Designing a minibinder against a HIT domain-containing protein

A tryptophan on a β-strand sits at the centre of this site on a HIT domain-containing protein, with a helical patch to one side and a proline-containing segment to the other. The starting design is a 66-residue minibinder.

Target: MNCVYCGNLEIKERAIMKNDLAFAFLTNIPITPGHTLISPLRCIKTMEELSKRELEDIMNMRTILCAGLKKLYGEEGFNFAWNEGEMAGQSVPHFHLHIVPRKEGDSGIREYEPRKFLYRPGSREKTPESELAKMAEEIKIALDENYG

Starting design: DIDEVFFAIYEAVRRLKPGKDSDFNILIAYDADDGRIYIAFVPVSNSERSERLYKSLLEIRELRRR

Folding the sequences together gives this model.
Amino acid sequence: MNCVYCGNLEIKERAIMKNDLAFAFLTNIPITPGHTLISPLRCIKTMEELSKRELEDIMNMRTILCAGLKKLYGEEGFNFAWNEGEMAGQSVPHFHLHIVPRKEGDSGIREYEPRKFLYRPGSREKTPESELAKMAEEIKIALDENYG
Amino acid sequence: DIDEVFFAIYEAVRRLKPGKDSDFNILIAYDADDGRIYIAFVPVSNSERSERLYKSLLEIRELRRR
């Protein structure tokens, strides 16, 4: 199985943090500034395949990441989402939890419609890798200052 | 607590076992204005597994209200 998350040098430039069982990185087609992904280190596709320890590590990472994103971008809340299965739009067959910072005025998406929330029609422009690398570094710094 | 929601969903999907015909989208939203957690679940197709998961998610919402 060829998975672009598991050892792909492309995501290393936009990587944010890694713990025992999970890692976080920026998506290259963000909905809002700071839109990040958290994935288990194991190349598994669905939430049901996660071990309980993997889910615990992902949730710990979510908490740390959200605190840093809130400090850096001043958002008022977060949306969390994931797709399971190719027909639901899971284009990379590796479980990834989307973390989307939200604040008033960032979009007209007040309807919580999961089919359209993560829609990737290919019409959104990719963020240049150099910008993602800079954003990832800024987030890393905010994480260190927030919780040492 | 949002972590409790994630764990409850995890237990629900684990209990229903792998379903290769149970593709879905899920959204969990925290609304800072009212402090509420929204759970939206949309299966790609209707199936016995997707219906059972939906009912489990409704139970999760009931517990959160109490």

The binder's first strand pairs with the target strand carrying that tryptophan, Trp82. Its first helix lies across the target's Met47, Leu55 and Met59, while side chains from both its strands meet the target's Tyr112 and Pro114. Every structure and every shift in binding here is computed, not measured. Each mutant is compared with its parent, the best design up to that point.

1. In the model, D33E renders the binder no more or less sticky toward the target. Neither the aspartate nor the longer glutamate makes a lasting contact from this binder loop, and the charge is the same. The parent stays.

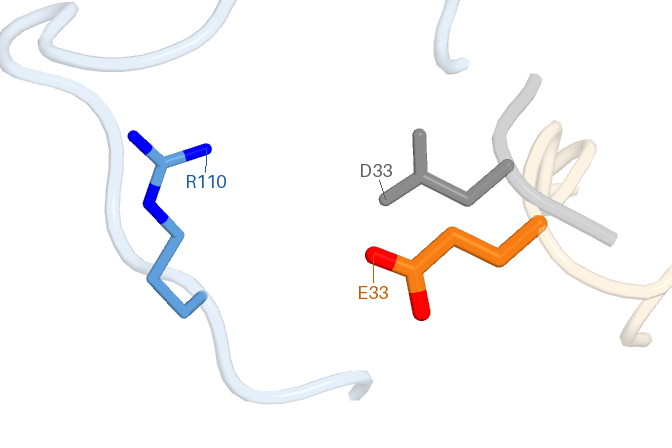
D33E near the target's Arg110, with the old side chain gray, the new one orange and target residues blue. Only one of the repeated predictions is pictured each time, with dashes for its possible hydrogen bonds; the text goes by what most predictions agree on, which may be fewer bonds.

2. I26E is predicted to come out far behind the parent. The binder's Ile26, in the first strand, pairs its backbone with the target's Trp82 and rests its side chain against that residue. The mutant finds no reliable binding mode, probably because a carboxylate is costly to bury beside the indole. Ile26 is kept.

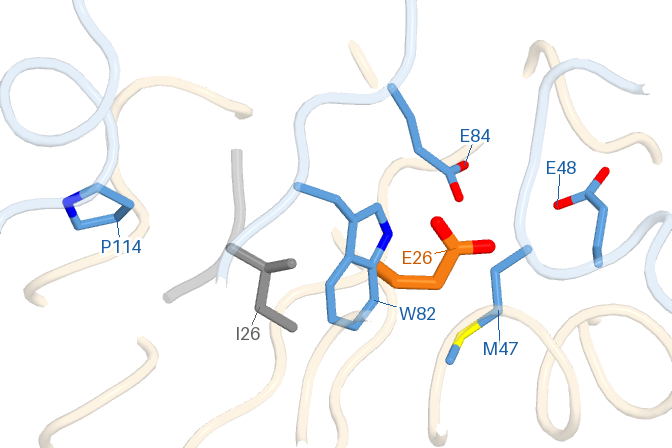
I26E laid onto the parent's pose, with the target's Met47, Glu48, Trp82, Glu84 and Pro114.

3. P18R is predicted to leave binding about unchanged. The binder's loop proline touches the target's Glu48; arginine keeps that contact, reaches Thr46 and forms salt bridges with Glu48 and Glu84. Meanwhile, the binder's Arg14 loses its hydrogen bond to the target's Leu50 backbone. The new ion pairs may gain little over their interactions with water, and the change is set aside.

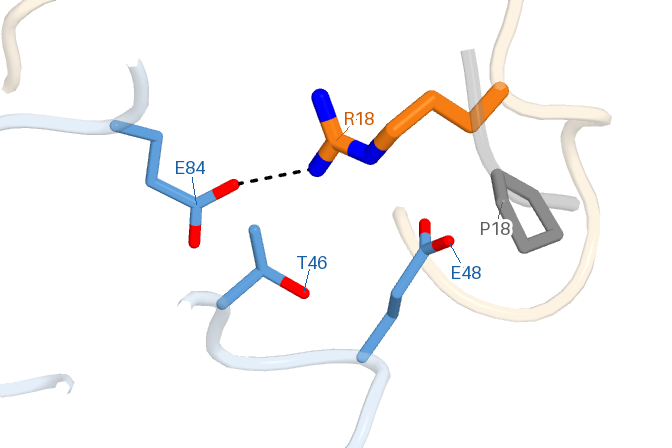
P18R with the target's Thr46, Glu48 and Glu84.

4. F24Y makes the modelled binder about as sticky as its parent. The binder's Phe24, in the first strand, lies against the target's Glu84 and pairs with its backbone. Tyrosine preserves this, adds packing on the target's Trp82 and hydrogen-bonds to both residues. The hydroxyl seems to repay only the cost of shedding its water, so phenylalanine stays.

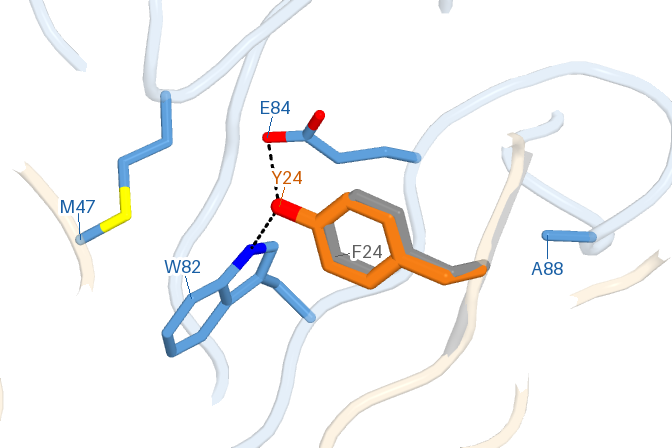
F24Y with the target's Met47, Trp82, Glu84 and Ala88.

5. V13R is expected to fall behind the parent. Val13, on the binder's first helix, nestles against the target's Met47 and Glu48. Arginine makes salt bridges to the target's Glu48 and Glu84 but gives up Met47, and the binder's Asp23 and Tyr38 each lose a contact. Compact nonpolar packing appears to be worth more here than charge pairing. Val13 remains.

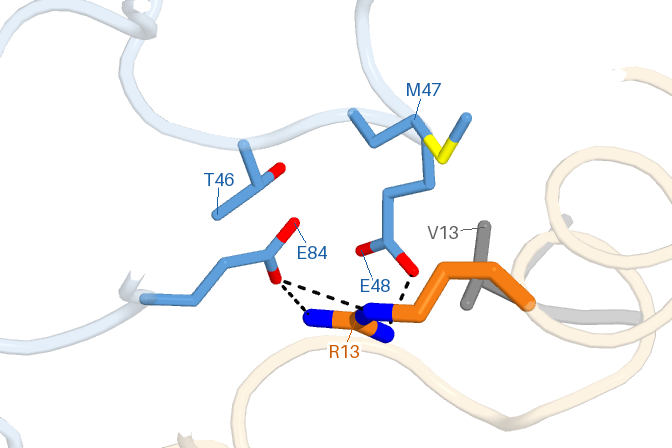
V13R with the target's Thr46, Met47, Glu48 and Glu84.

6. I2F is predicted to give a poorer binder. At the start of the binder's first helix, Ile2 touches the target's Phe80. The new ring also reaches the target's Arg62, but the binder's Phe6 and Ile28 both come off Phe80, even as the helix gains contacts with Met47 and Leu55. The extra bulk probably displaces well-seated neighbours, and the change is dropped.

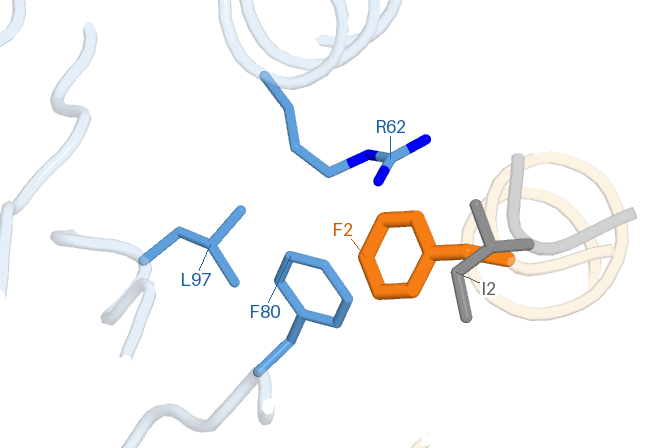
I2F with the target's Arg62, Phe80 and Leu97.

7. In the model, R65N renders the binder stickier. This position ends the binder's second helix, and neither side chain holds a contact with the target. The only difference at the interface is that the binder's Arg14 loses its hydrogen bond to the target's Leu50 backbone, so the contacts do not explain the gain. This mutant becomes the parent.

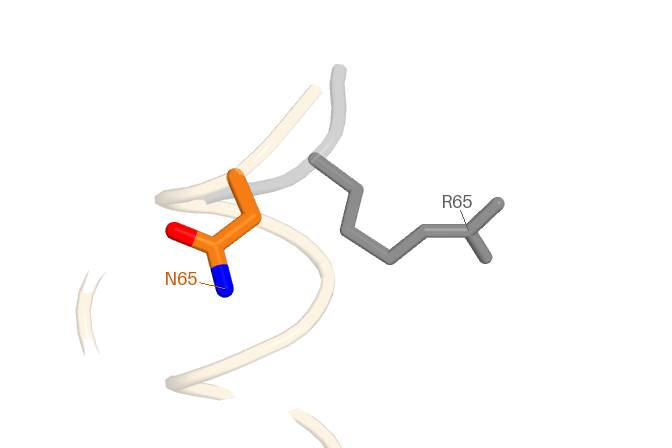
R65N, with no target residue close enough to be drawn.

8. Y10R is predicted to come out ahead of the parent. Tyr10, on the binder's first helix, packs against the target's Met47, Leu50, Lys52 and Leu55 and hydrogen-bonds to the backbone of Leu50 and Lys52. Arginine gives up the Leu50 packing and the Lys52 hydrogen bond, keeps the rest and adds Ser51, while the binder's Phe6 gains the target's Leu55. Its flexible stem may let the helix settle better while its tip still satisfies the loop backbone. Y10R is carried forward with R65N.

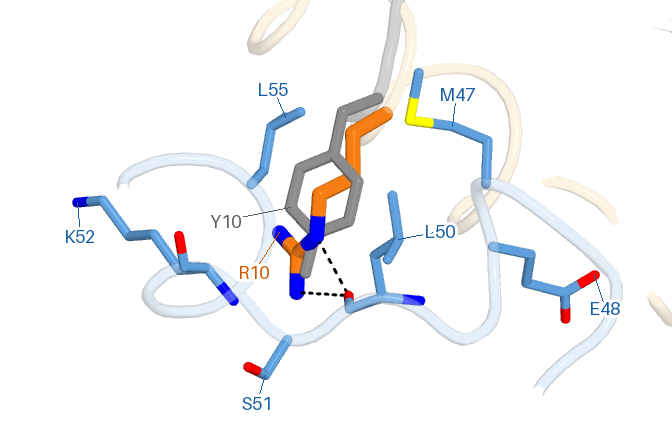
Y10R with the target's Met47, Glu48, Leu50, Ser51, Lys52 and Leu55.

9. F24K is predicted to leave a far poorer binder. The parent's Phe24 covers the target's Glu84, which might seem a natural partner for lysine, yet no dependable complex emerges. Since tyrosine is tolerated, the ring itself probably matters, perhaps by supporting the strand pairing. The parent is unchanged.

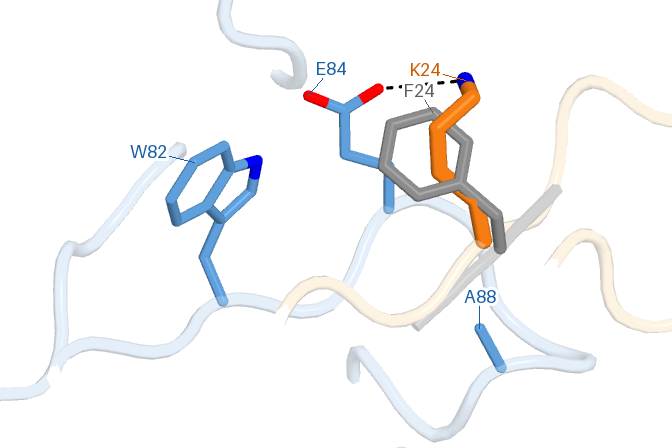
F24K with the target's Trp82, Glu84 and Ala88.

10. F7Y makes the modelled binder less sticky. Phe7, on the binder's first helix, lies on the target's Leu55 and Glu56. Tyrosine keeps both and reaches Met59, but makes no hydrogen bond to the target. An unpartnered hydroxyl near a nonpolar surface could account for the loss. Phe7 stays.

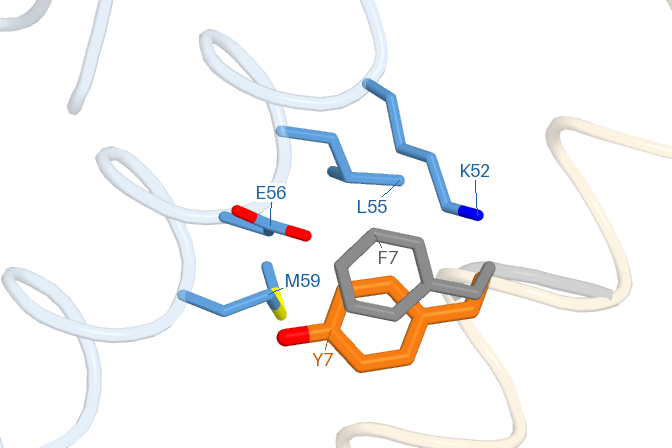
F7Y with the target's Lys52, Leu55, Glu56 and Met59.

11. D1W is expected to finish far behind the parent. The binder's N-terminal Asp1 only grazes the target's Arg62, yet with tryptophan the binder has no well-defined placement. So slight a contact does not explain this; aspartate may help by capping the first helix or complementing the nearby positive charge. It is retained.

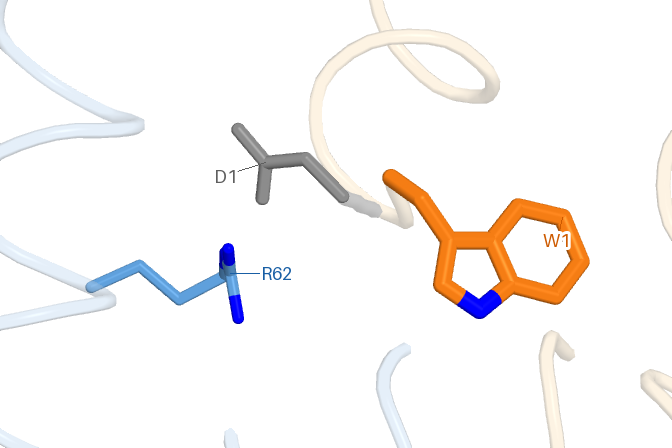
D1W with the target's Arg62.

12. N25A is predicted to weaken binding. From the binder's first strand, Asn25 hydrogen-bonds to the target's Asn83, Arg115 and the Ala88 backbone. Alanine still touches the target's Pro114 and Arg115, as asparagine does, but makes none of those bonds. The amide, able both to donate and to accept, appears well matched to this polar spot and is kept.

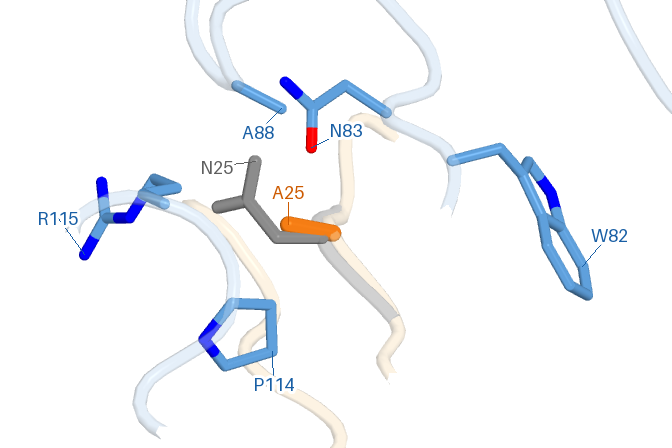
N25A with the target's Trp82, Asn83, Ala88, Pro114 and Arg115.

13. In the model, F6S renders the binder far less sticky. Phe6 projects from the binder's first helix into a pocket lined by the target's Leu55, Met59, Phe80, Trp82 and Leu97. With serine, the complex cannot be placed with confidence. A small polar side chain would presumably leave this hydrophobic hollow unfilled, and the change is discarded.

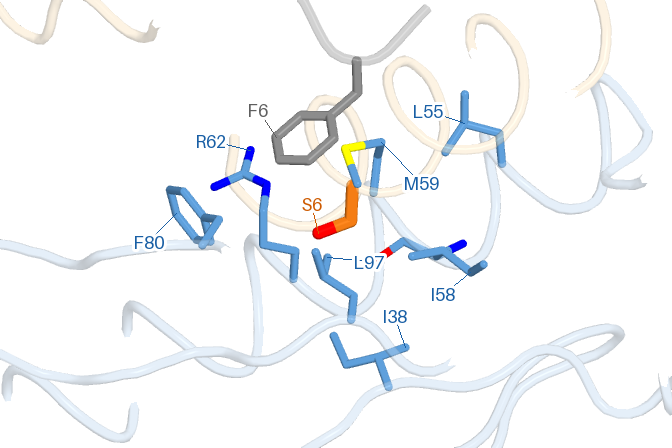
F6S laid onto the parent's pose, with target residues including Leu55, Met59, Phe80 and Leu97.

14. F24N is predicted to trail the parent by a wide margin. Like lysine, asparagine removes the binder's ring from the target's Glu84 and yields no convincing complex. A long charged side chain and a short neutral one fare alike, which strengthens the case for an aromatic residue. Phe24 remains.

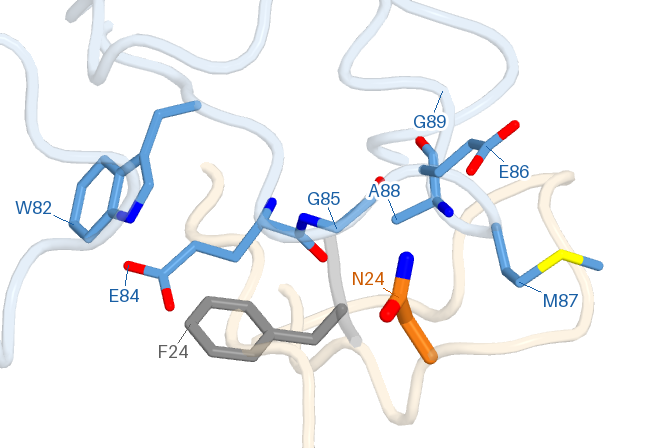
F24N laid onto the parent's pose, with target residues including Trp82, Glu84, Met87 and Ala88.

15. F41A is predicted to give a much poorer binder. Phe41, in the binder's second strand, only brushes the target's Pro114, yet the alanine mutant has no reliable docking position. The ring more likely supports the binder's own core, holding the strands and helix in place for binding. It stays.

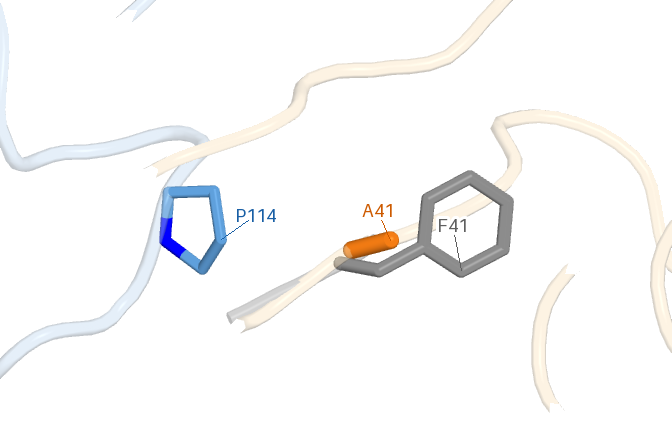
F41A with the target's Pro114.

16. F6Y makes the modelled binder far less sticky. The binder's Phe6 fills the pocket beside the target's Phe80 and Trp82, and adding just a hydroxyl leaves no trustworthy complex. Taken with the serine result, this suggests that the pocket needs nonpolar bulk and has neither room nor a partner for a polar tip. Phenylalanine is kept.

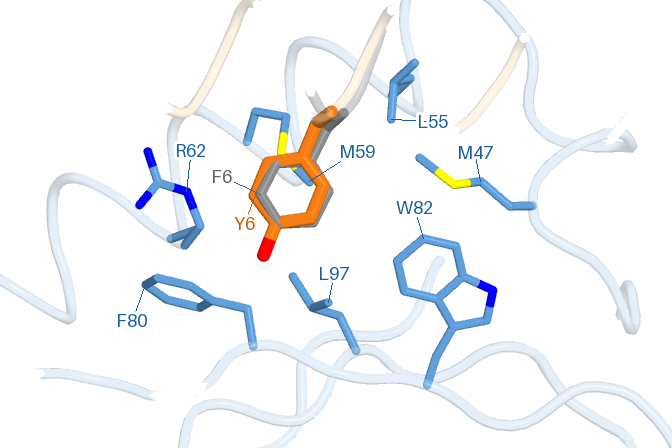
F6Y with the target's Met47, Leu55, Met59, Arg62, Phe80, Trp82 and Leu97.

17. A40Q is expected to come out behind the parent. Ala40, in the binder's second strand, sits against the target's Pro114. Glutamine keeps that contact without adding a hydrogen bond, and the binder's Tyr38 loses the target's Tyr112. The longer side chain may prop the surfaces apart, so alanine stays.

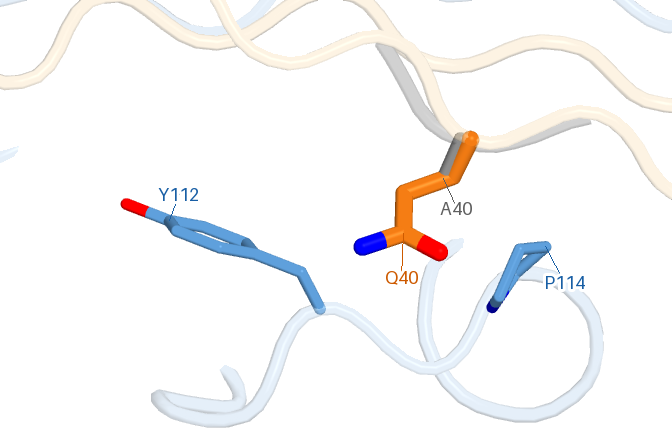
A40Q with the target's Tyr112 and Pro114.

The best design is Y10R/R65N, predicted to bind far better than the start and with a confidently modelled interface.

Final design: DIDEVFFAIREAVRRLKPGKDSDFNILIAYDADDGRIYIAFVPVSNSERSERLYKSLLEIRELRNR

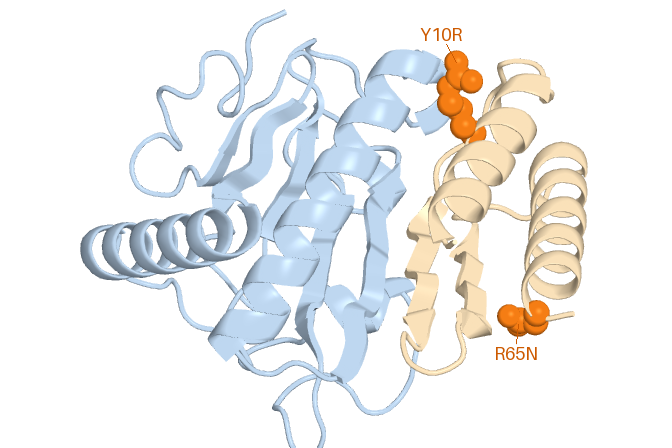
The final complex, with the target pale blue, the binder pale orange and the side chains changed by Y10R/R65N as orange spheres.

The predictions favor a binder that pairs a strand with the target's Phe78 to Glu84 and covers the adjoining nonpolar surface. The binder needs phenylalanine at position 6 for the pocket by Phe80 and Trp82, a hydrophobic side chain at 26 against Trp82, and an aromatic ring at 24 over Glu84. Its Asn25 supplies the polar links, and Arg10 suits the target's loop around Leu50. Around these, the models prefer the binder's compact Ile2, Val13 and Ala40, and phenylalanine at 7. They also favor Asp1, Phe41 and Asn65, despite little or no target contact.

The changes to avoid are polar groups at binder positions 6, 7 and 26, extra bulk at 2 and 40, and loss of the rings at 24 and 41. New salt bridges to the target's Glu48 and Glu84 bring no predicted gain, and are a poor trade for packing on Met47.